# Fitting an antibody to a lysine- and arginine-rich surface

Lysine and arginine pose a chemical puzzle: each carries a positive charge on a long, greasy stem. A binder facing many of them must balance charge pairing, packing and hydrogen bonding. Here they lie across the helix, strands and loops of an archaeal KTSC domain-containing protein, and the binder is an antibody Fv. All structures and binding outcomes are predictions from modeled complexes, not measurements.

Target: MAKVKMVSVESSNIEAVGYDEQKEELFIEFKNKGENTTYKYRGVPSKKYDSMVKADSVGRFFHKHIRGLYTFKKLRNE

Starting design: VH: EVQLVESGGGLVQPGGSLRLSCAASGFTYDFFEAHWVRQAPGKGLEWVAYILTDEDLIYYADSVKGRFTISADTSKNTAYLQMNSLRAEDTAVYYCARDFEPDEDDDGYKSYWGQGTLVTVSS VL: DIQMTQSPSSLSASVGDRVTITCRASQSINNPVAWYQQKPGKAPKLLIYSFSNLASGVPSRFSGSRSGTDFTLTISSLQPEDFATYYCQQYGLFTGLTFGQGTKVEIK

Computed backbone of the complex, before any changes:
Amino acid sequence: MAKVKMVSVESSNIEAVGYDEQKEELFIEFKNKGENTTYKYRGVPSKKYDSMVKADSVGRFFHKHIRGLYTFKKLRNE
Amino acid sequence: EVQLVESGGGLVQPGGSLRLSCAASGFTYDFFEAHWVRQAPGKGLEWVAYILTDEDLIYYADSVKGRFTISADTSKNTAYLQMNSLRAEDTAVYYCARDFEPDEDDDGYKSYWGQGTLVTVSS
Amino acid sequence: DIQMTQSPSSLSASVGDRVTITCRASQSINNPVAWYQQKPGKAPKLLIYSFSNLASGVPSRFSGSRSGTDFTLTISSLQPEDFATYYCQQYGLFTGLTFGQGTKVEIK
């Protein structure tokens, strides 16, 4: 069951990103050895997501503008 | 569990050089990220340098620019701090640290710090 | 560079007291602020990130807030294990990272 549309990105660390505009939630699927892990970041304005997907490096954007700024939840499949 | 271990501290004369290492374990990423933070005896924390290998991000505090060089070997999961032209004011415990790491058991961030390695710059 | 000035530099309080530590930035910042606890002989521990969010495993008696260039760490009911030195930190990578000078909390 799909929750939000995930967009594949070119990054050594990040597989895909997605955004729920109604809830202001950013989804980031991280590459892991074995099974990838998806995190949901709360309270992320849509403008921030728009900037992220336009960035030269989505991974760099994550570390500079998302990591350590928003609360999050680690998601399990389903 | 994530673990950081510093090494390479010791006594060195002013003007000398020393190389610190920060070996990391328990991370599952294909990149390396670390800070160096120092604390002079009886003093507060001072950020020194930062590296993120995958995005080619390197930053230094003004107090060490031109004298210190941070680097990393991702295949060894180890960061290095090359300290040249050492001065008495560089005497401190040097920590390596990794901030904002998702906790594997919780929905929050943790910071991971090593035990610190003492650098003493004295004649 | 942004300087972070903490007040007070030290304080003495009893178990159960409400303790407030203030950190002031030298200029208005868009960079986030964190709070760290350091016990004697130990490495620092992250308490608060992005002004007011609790780090993993941090008790709810700790809270953070922001008003303009003033940032506040509050301990609602001081416990014996809260004897430590507390540091604020701004951590915007574009402008470097800066710690405050620390606030030592002594428990009677």

Numbering runs sequentially along each chain. Binder residues are marked VH or VL, and unmarked residues belong to the target. Each variant is built on, and compared with, the best design so far.

## The helix and the strands

Does VH Glu55→Leu + VL Phe94→Trp raise predicted binding? It doesn't; it lowers it sharply. VH Glu55 hydrogen-bonds to Ser57 and rests against Gly59 and Arg60, while VL Phe94 lies on Lys64. Leucine cannot make that side-chain bond, and tryptophan needs more room. The variant has no reliable modeled position, so either could be responsible.

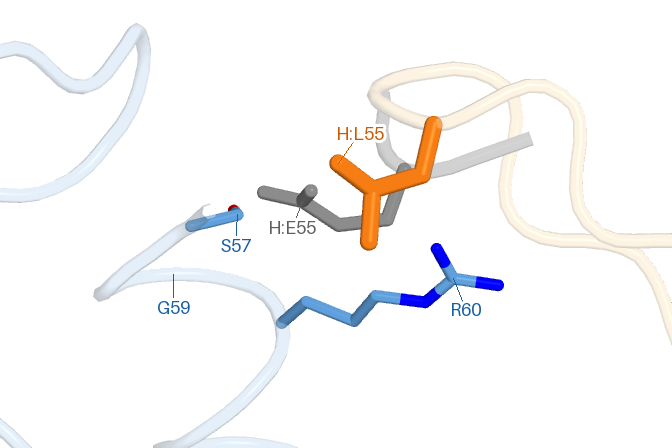
VH Glu55→Leu near Ser57, Gly59 and Arg60, overlaid on the earlier pose, with the old side chain gray, the new one orange and target residues blue. In every panel, a dashed line is a polar contact in that particular model; the text follows the consensus of the predictions, so the two can differ.

Does the VH Phe31→Pro + VH Pro102→Leu variant hold the target more tightly? Seemingly not; its predicted grip loosens greatly. VH Phe31 touches Asn13, and VH Pro102 fits against Tyr39 and Phe72. Moving proline in or out changes backbone freedom, which may distort both loops, though the new arrangement is unresolved.

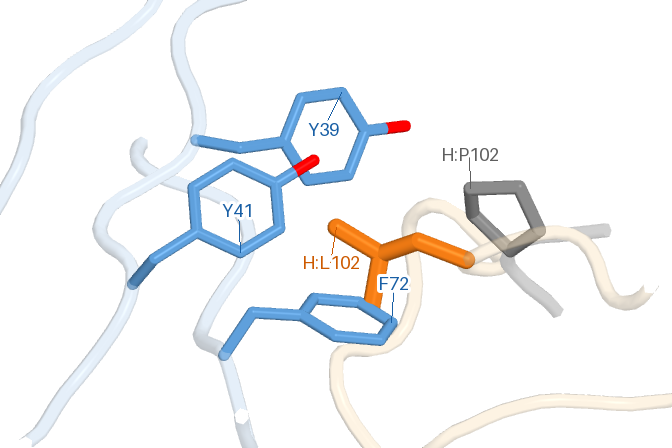
VH Pro102→Leu near Tyr39, Tyr41 and Phe72, overlaid on the earlier pose.

With VH Gly108→Asn + VL Asn53→Thr, would the binder hold on more firmly? No, about as firmly as before in the prediction. VH position 108 only grazes Phe72 either way, and the contact from VL position 53 to Thr71 becomes fainter. Both spots seem to tolerate these small polar residues. The starting design stays.

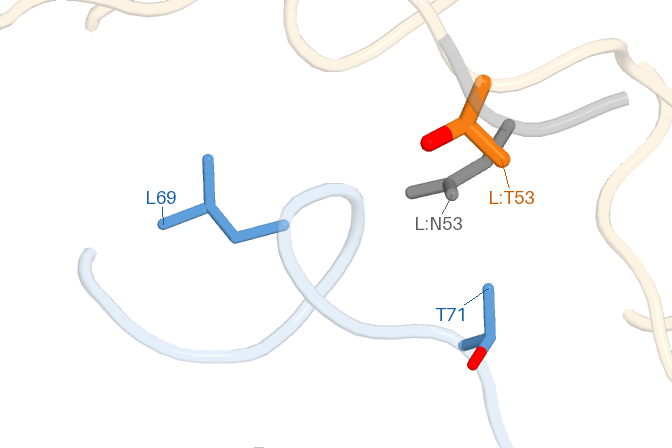
VL Asn53→Thr beside Leu69 and Thr71.

Does VH Pro102→Glu + VH Gly108→Met improve computed binding? It doesn't; binding drops steeply, leaving no dependable placement. Glutamate would bring charge to the aromatic patch of Tyr39 and Phe72, probably a poor substitute for proline's nonpolar ring. Methionine's added bulk near Phe72 may also contribute.

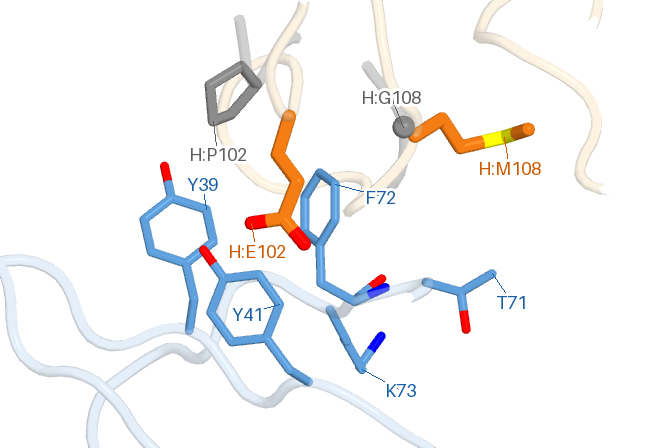
VH Pro102→Glu + VH Gly108→Met near Tyr39, Phe72 and Lys73, overlaid on the earlier pose.

Is the grip tighter with VH Leu57→Tyr + VL Ser50→Asp? Seemingly not; the modeled grip is far looser and the docking uncertain. VH Leu57 nestles against Arg60 and Lys64, where tyrosine may be too large. VL Ser50 hydrogen-bonds to the Leu69 backbone, and aspartate would put a charge there while removing a hydroxyl donor.

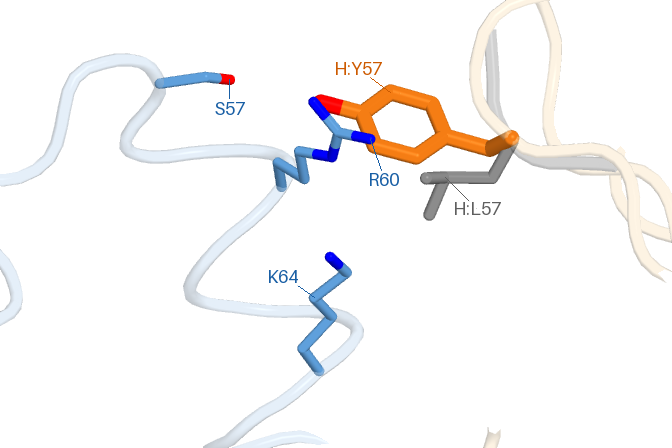
VH Leu57→Tyr near Ser57, Arg60 and Lys64, overlaid on the earlier pose.

## The loop around Gly68

Would VL Pro32→Leu + VL Leu93→Asp give a firmer hold? No, a much weaker one is predicted. VL Pro32 sits against Leu69, and VL Leu93 brushes His63 and Lys64. An acid near lysine looks attractive, but the complex is too uncertain to show any pairing.

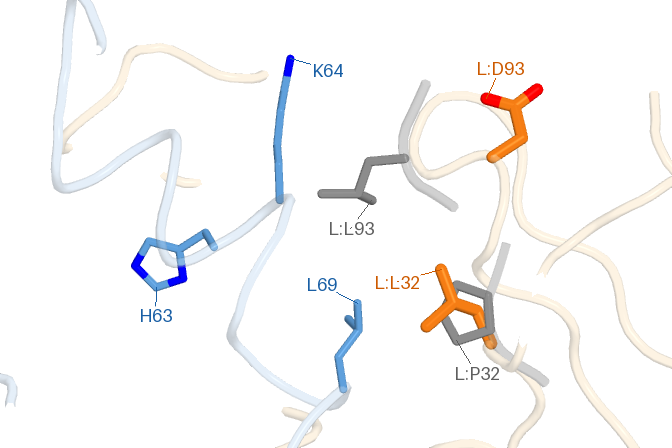
VL Pro32→Leu + VL Leu93→Asp with His63, Lys64 and Leu69.

Does VL Tyr49→Gly + VL Phe94→Tyr raise predicted binding? It doesn't; binding falls heavily, with no settled orientation. The framework residue VL Tyr49 covers Gly68, whose lack of a side chain lets a ring come close. Glycine removes that cover, while the other replacement adds a hydroxyl near Lys64. Their effects cannot be separated.

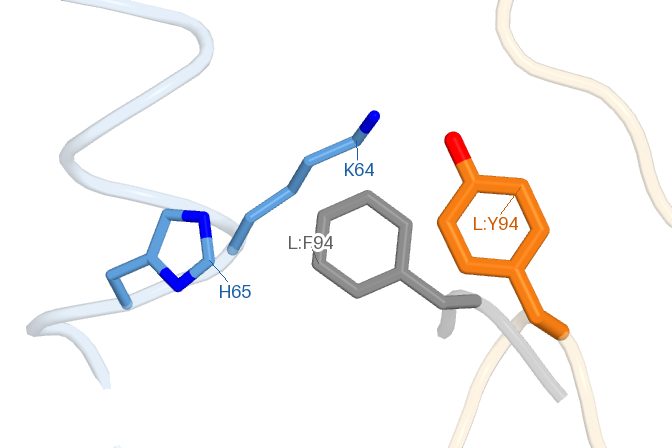
VL Phe94→Tyr near Lys64 and His65, overlaid on the earlier pose.

Does the VH Tyr29→Arg + VH Phe100→Met variant cling more tightly? Seemingly yes; its predicted grip improves. VH Arg29 gives up tyrosine's faint touch on Asn32. VH Met100 keeps the backbone hydrogen bond to Arg67 and the packing against Gly68, but loses packing against Arg67. These contacts do not explain the gain. Both replacements carry forward.

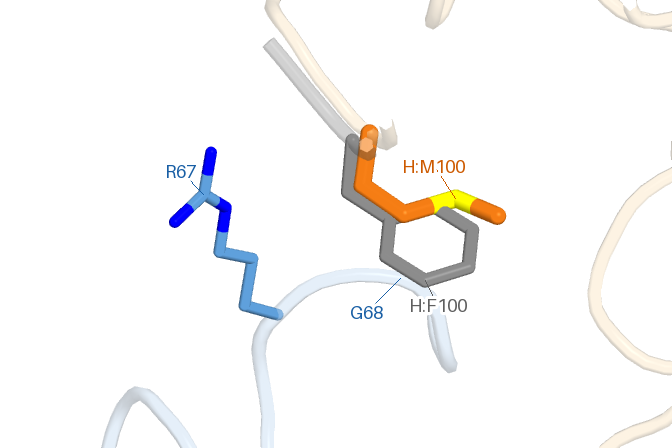
VH Phe100→Met beside Arg67 and Gly68.

With VH Glu104→Ser + VL Pro32→Leu, would the hold be firmer? No, it is computed to be far weaker, and the placement is unclear. VH Glu104 only skims Lys74, though serine removes a nearby negative charge. VL Pro32→Leu has now fared badly with different partners, suggesting that compact proline suits Leu69.

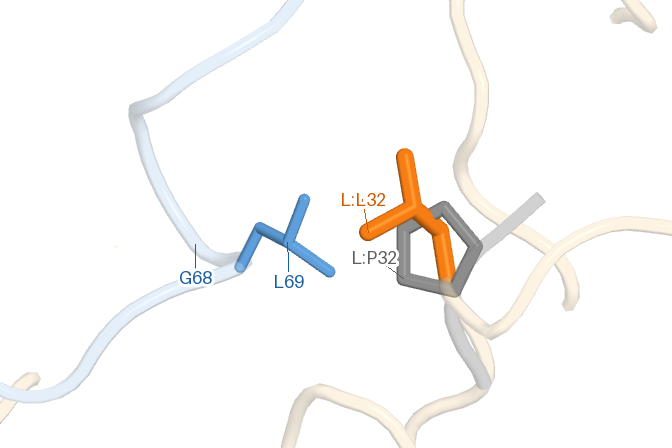
VL Pro32→Leu beside Gly68 and Leu69.

## Lys33, Arg67 and the Lys74 strand

Does VH Asp30→Asn + VH Pro102→Gly strengthen modeled binding? It doesn't; it weakens it. Where aspartate only grazes Lys33, VH Asn30 lies against Lys31 and Asn32 and hydrogen-bonds to the Lys33 backbone. However, VH Gly102 hardly reaches Tyr39 and Phe72. Losing proline's packing and stiffness plausibly outweighs the new contacts.

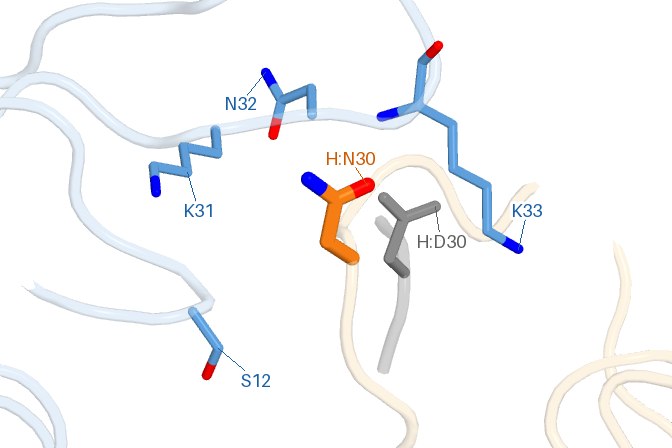
VH Asp30→Asn beside Ser12, Lys31, Asn32 and Lys33.

Does VH Asp107→Tyr + VL Tyr49→His tighten the grip? Seemingly not; the predicted grip slackens drastically, and no clear complex emerges. VH Asp107 lies along Lys73 and hydrogen-bonds to the Lys74 backbone. Tyrosine removes an acid from this basic strand, while histidine offers Gly68 a smaller, more polar ring. Either could hurt.

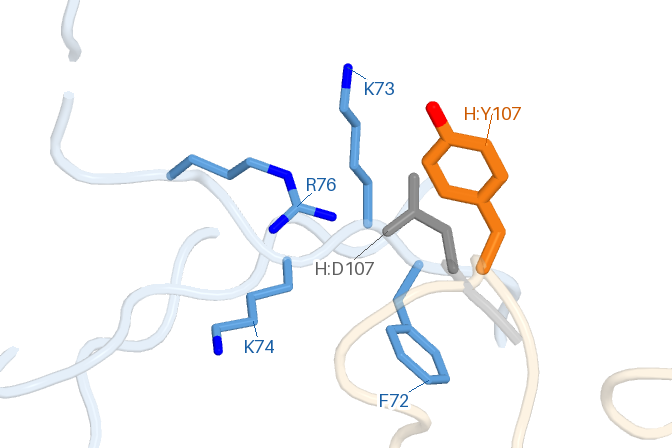
VH Asp107→Tyr beside Phe72, Lys73, Lys74 and Arg76.

Would the binder hold more firmly with VH Glu101→Tyr + VL Tyr49→Leu? No, far less firmly in the model, which cannot place it with confidence. Tyrosine cannot reproduce the salt bridge from VH Glu101 to Arg67, and branched leucine may cover Gly68 less well than a flat ring.

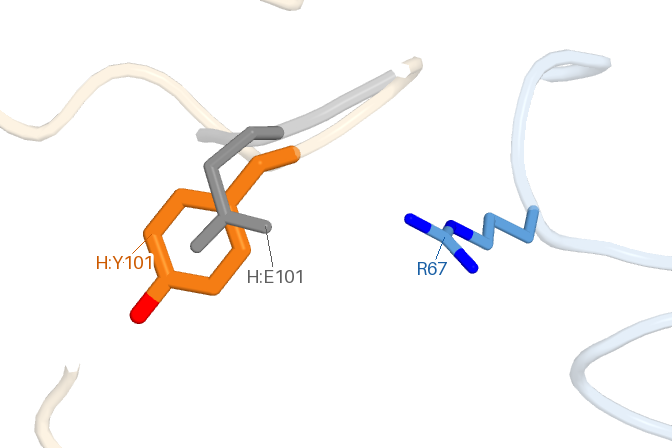
VH Glu101→Tyr beside Arg67.

Does VH Met100→Asp + VH Glu101→Asp raise computed binding? It doesn't; binding plunges and the geometry becomes uncertain. One aspartate replaces methionine's nonpolar contact with Gly68, and the other shortens the reach toward Arg67. Extra negative charge alone appears insufficient, even on this basic surface.

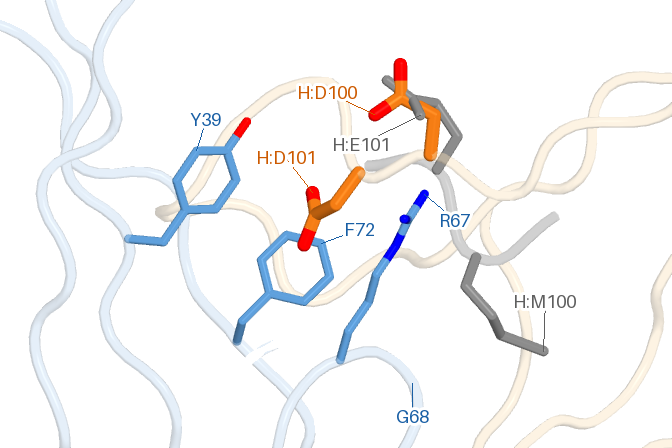
VH Met100→Asp + VH Glu101→Asp near Tyr39, Arg67, Gly68 and Phe72, overlaid on the earlier pose.

Does the VH Asp30→Asn + VH Glu104→Pro variant hold more tightly? Seemingly yes; predicted binding improves. VH Asn30 lightly touches Ser12, Asn13 and the stretch from Lys31 to Lys33, and VH Phe31 gains contact with His63. VH Pro104 makes a backbone hydrogen bond to Lys74, perhaps by steadying its loop.

Both replacements are kept, though neither earns sole credit. The result also points to VH Pro102→Gly as the likelier cause of the earlier loss with VH Asn30.

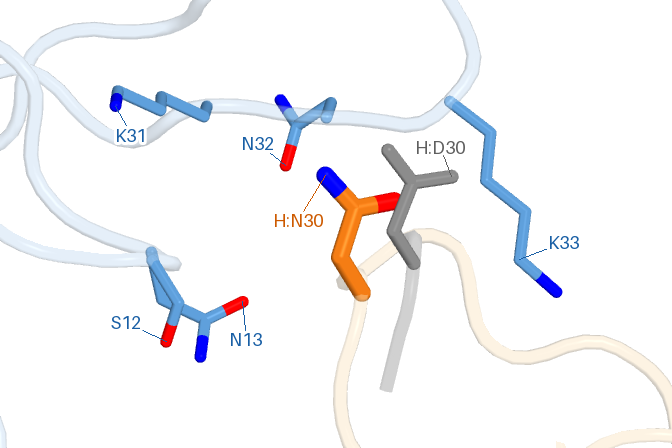
VH Asp30→Asn beside Ser12, Asn13, Lys31, Asn32 and Lys33.

## His63 and the stretch from Arg67 to Phe72

With VH Glu33→Trp + VL Tyr91→Asn, would the hold be firmer? No, it is predicted to be much weaker. VH Trp33 trades a salt bridge to Arg67 for packing against His63 and Arg67. VL Asn91 loses tyrosine's hydrogen bond to the Gly68 backbone.

VH Asp99 gains a salt bridge to Arg67, but VH Glu101 loses its own. Backbone bonds from VH Met100 to Arg67 and from VH Asp103 to Lys74 also vanish, suggesting a disturbance across the polar network.

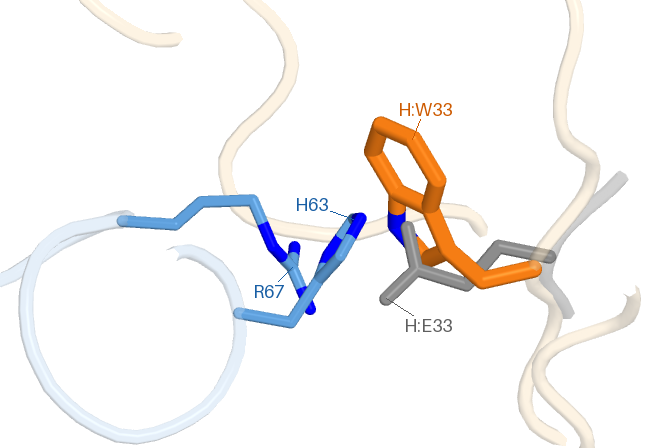
VH Glu33→Trp beside His63 and Arg67.

Does VH Leu52→Asp + VL Phe94→Tyr improve predicted binding? It doesn't; it lowers it severely, with no trustworthy pose. VH Leu52 rests on His63, where burying a charge could be costly. VL Phe94→Tyr again accompanies a large loss, but never appears alone.

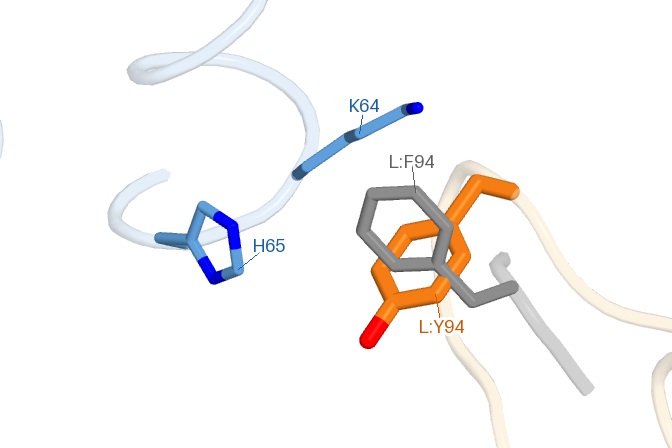
VL Phe94→Tyr near Lys64 and His65, overlaid on the earlier pose.

Is the grip tighter with VL Tyr49→Phe + VL Tyr91→Lys? Seemingly not; the computed grip loosens greatly. VL Phe49 meets Thr71 instead of Gly68. VL Lys91 makes no lasting contact, forfeiting the bond to the Gly68 backbone, and VH Asp106 loses its backbone bond to Lys74. Both tyrosines thus lose their hold on Gly68, a plausible cause.

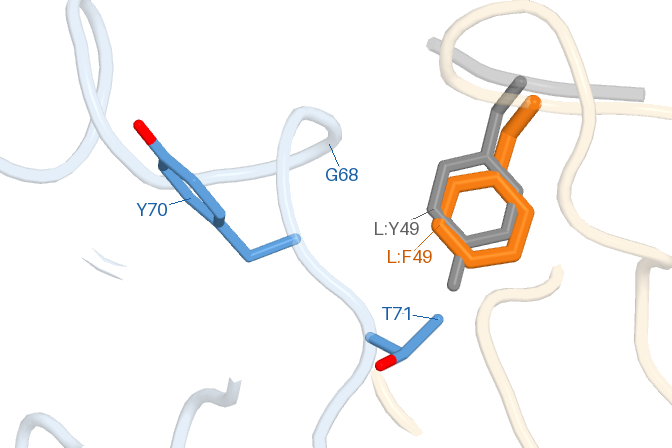
VL Tyr49→Phe beside Gly68, Tyr70 and Thr71.

Would VH Thr53→Pro + VH Gly108→Ser give a firmer hold? Yes, a firmer one is predicted. VH position 53 makes no steady contact before or after, and VH position 108 still just grazes Phe72. Elsewhere, VH Arg29 settles against Tyr39, VH Asn30 forms a backbone-to-backbone bond with Lys31, and VH Met100 packs against Arg67.

VH Asp54 loses a hydrogen bond to Asn13, and VH Glu101 loses its salt bridge to Arg67. The benefit is probably indirect, through loop shape. Both replacements are kept.

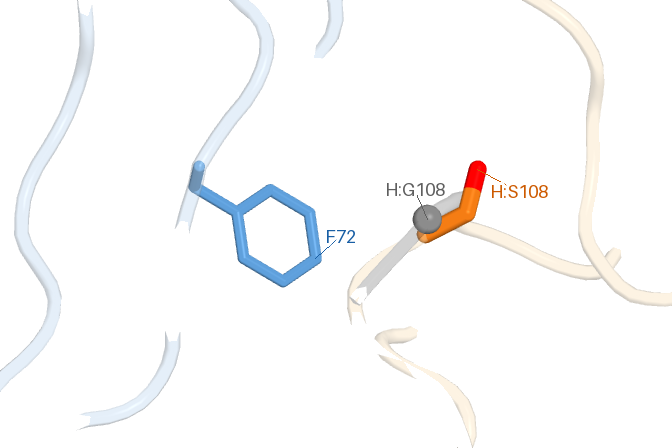
VH Gly108→Ser beside Phe72.

## The whole interface

The best design overall carries VH Tyr29→Arg + VH Asp30→Asn + VH Thr53→Pro + VH Phe100→Met + VH Glu104→Pro + VH Gly108→Ser, with VL unchanged. It is predicted to bind far better than the start, and its interface is modeled with confidence.

Final design: VH: EVQLVESGGGLVQPGGSLRLSCAASGFTRNFFEAHWVRQAPGKGLEWVAYILPDEDLIYYADSVKGRFTISADTSKNTAYLQMNSLRAEDTAVYYCARDMEPDPDDDSYKSYWGQGTLVTVSS VL: DIQMTQSPSSLSASVGDRVTITCRASQSINNPVAWYQQKPGKAPKLLIYSFSNLASGVPSRFSGSRSGTDFTLTISSLQPEDFATYYCQQYGLFTGLTFGQGTKVEIK

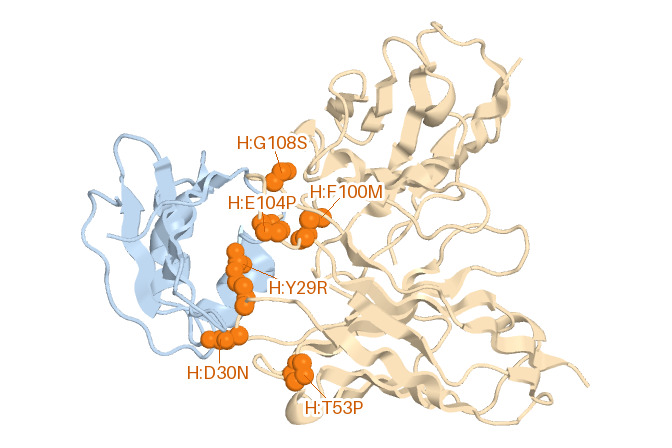
The final complex, with the target pale blue, the binder pale orange and side chains that differ from the start as orange spheres.

What does this target want? Because replacements come in pairs, individual preferences remain inferences. The predictions favor enclosing the loop from Arg67 to Leu69. That means an acid at VH Glu33 for Arg67, backbone bonds from VH Asp99 and VH Met100, and tyrosine rings at VH 109, VL 49 and VL 91 around Gly68. Compact VL Pro32 and VL Ser50 suit Leu69. The salt bridge from VH Glu101 appears dispensable.

Along the helix, they favor nonpolar VH Phe31, VH Leu52, VH Leu57 and VL Phe94, with VH Glu55 bonding to Ser57. On the strands, they favor VH Pro102 against Tyr39 and Phe72, and VH Asp107 along Lys73. Gains accompany changes that leave backbone bonds to Lys31 and Lys74 available, including neutral VH Asn30 and proline at VH 53 and VH 104.

The predictions argue against putting acids into packing positions, adding bulk to close contacts, or replacing VH Pro102, VL Pro32 and the VL tyrosines around Gly68.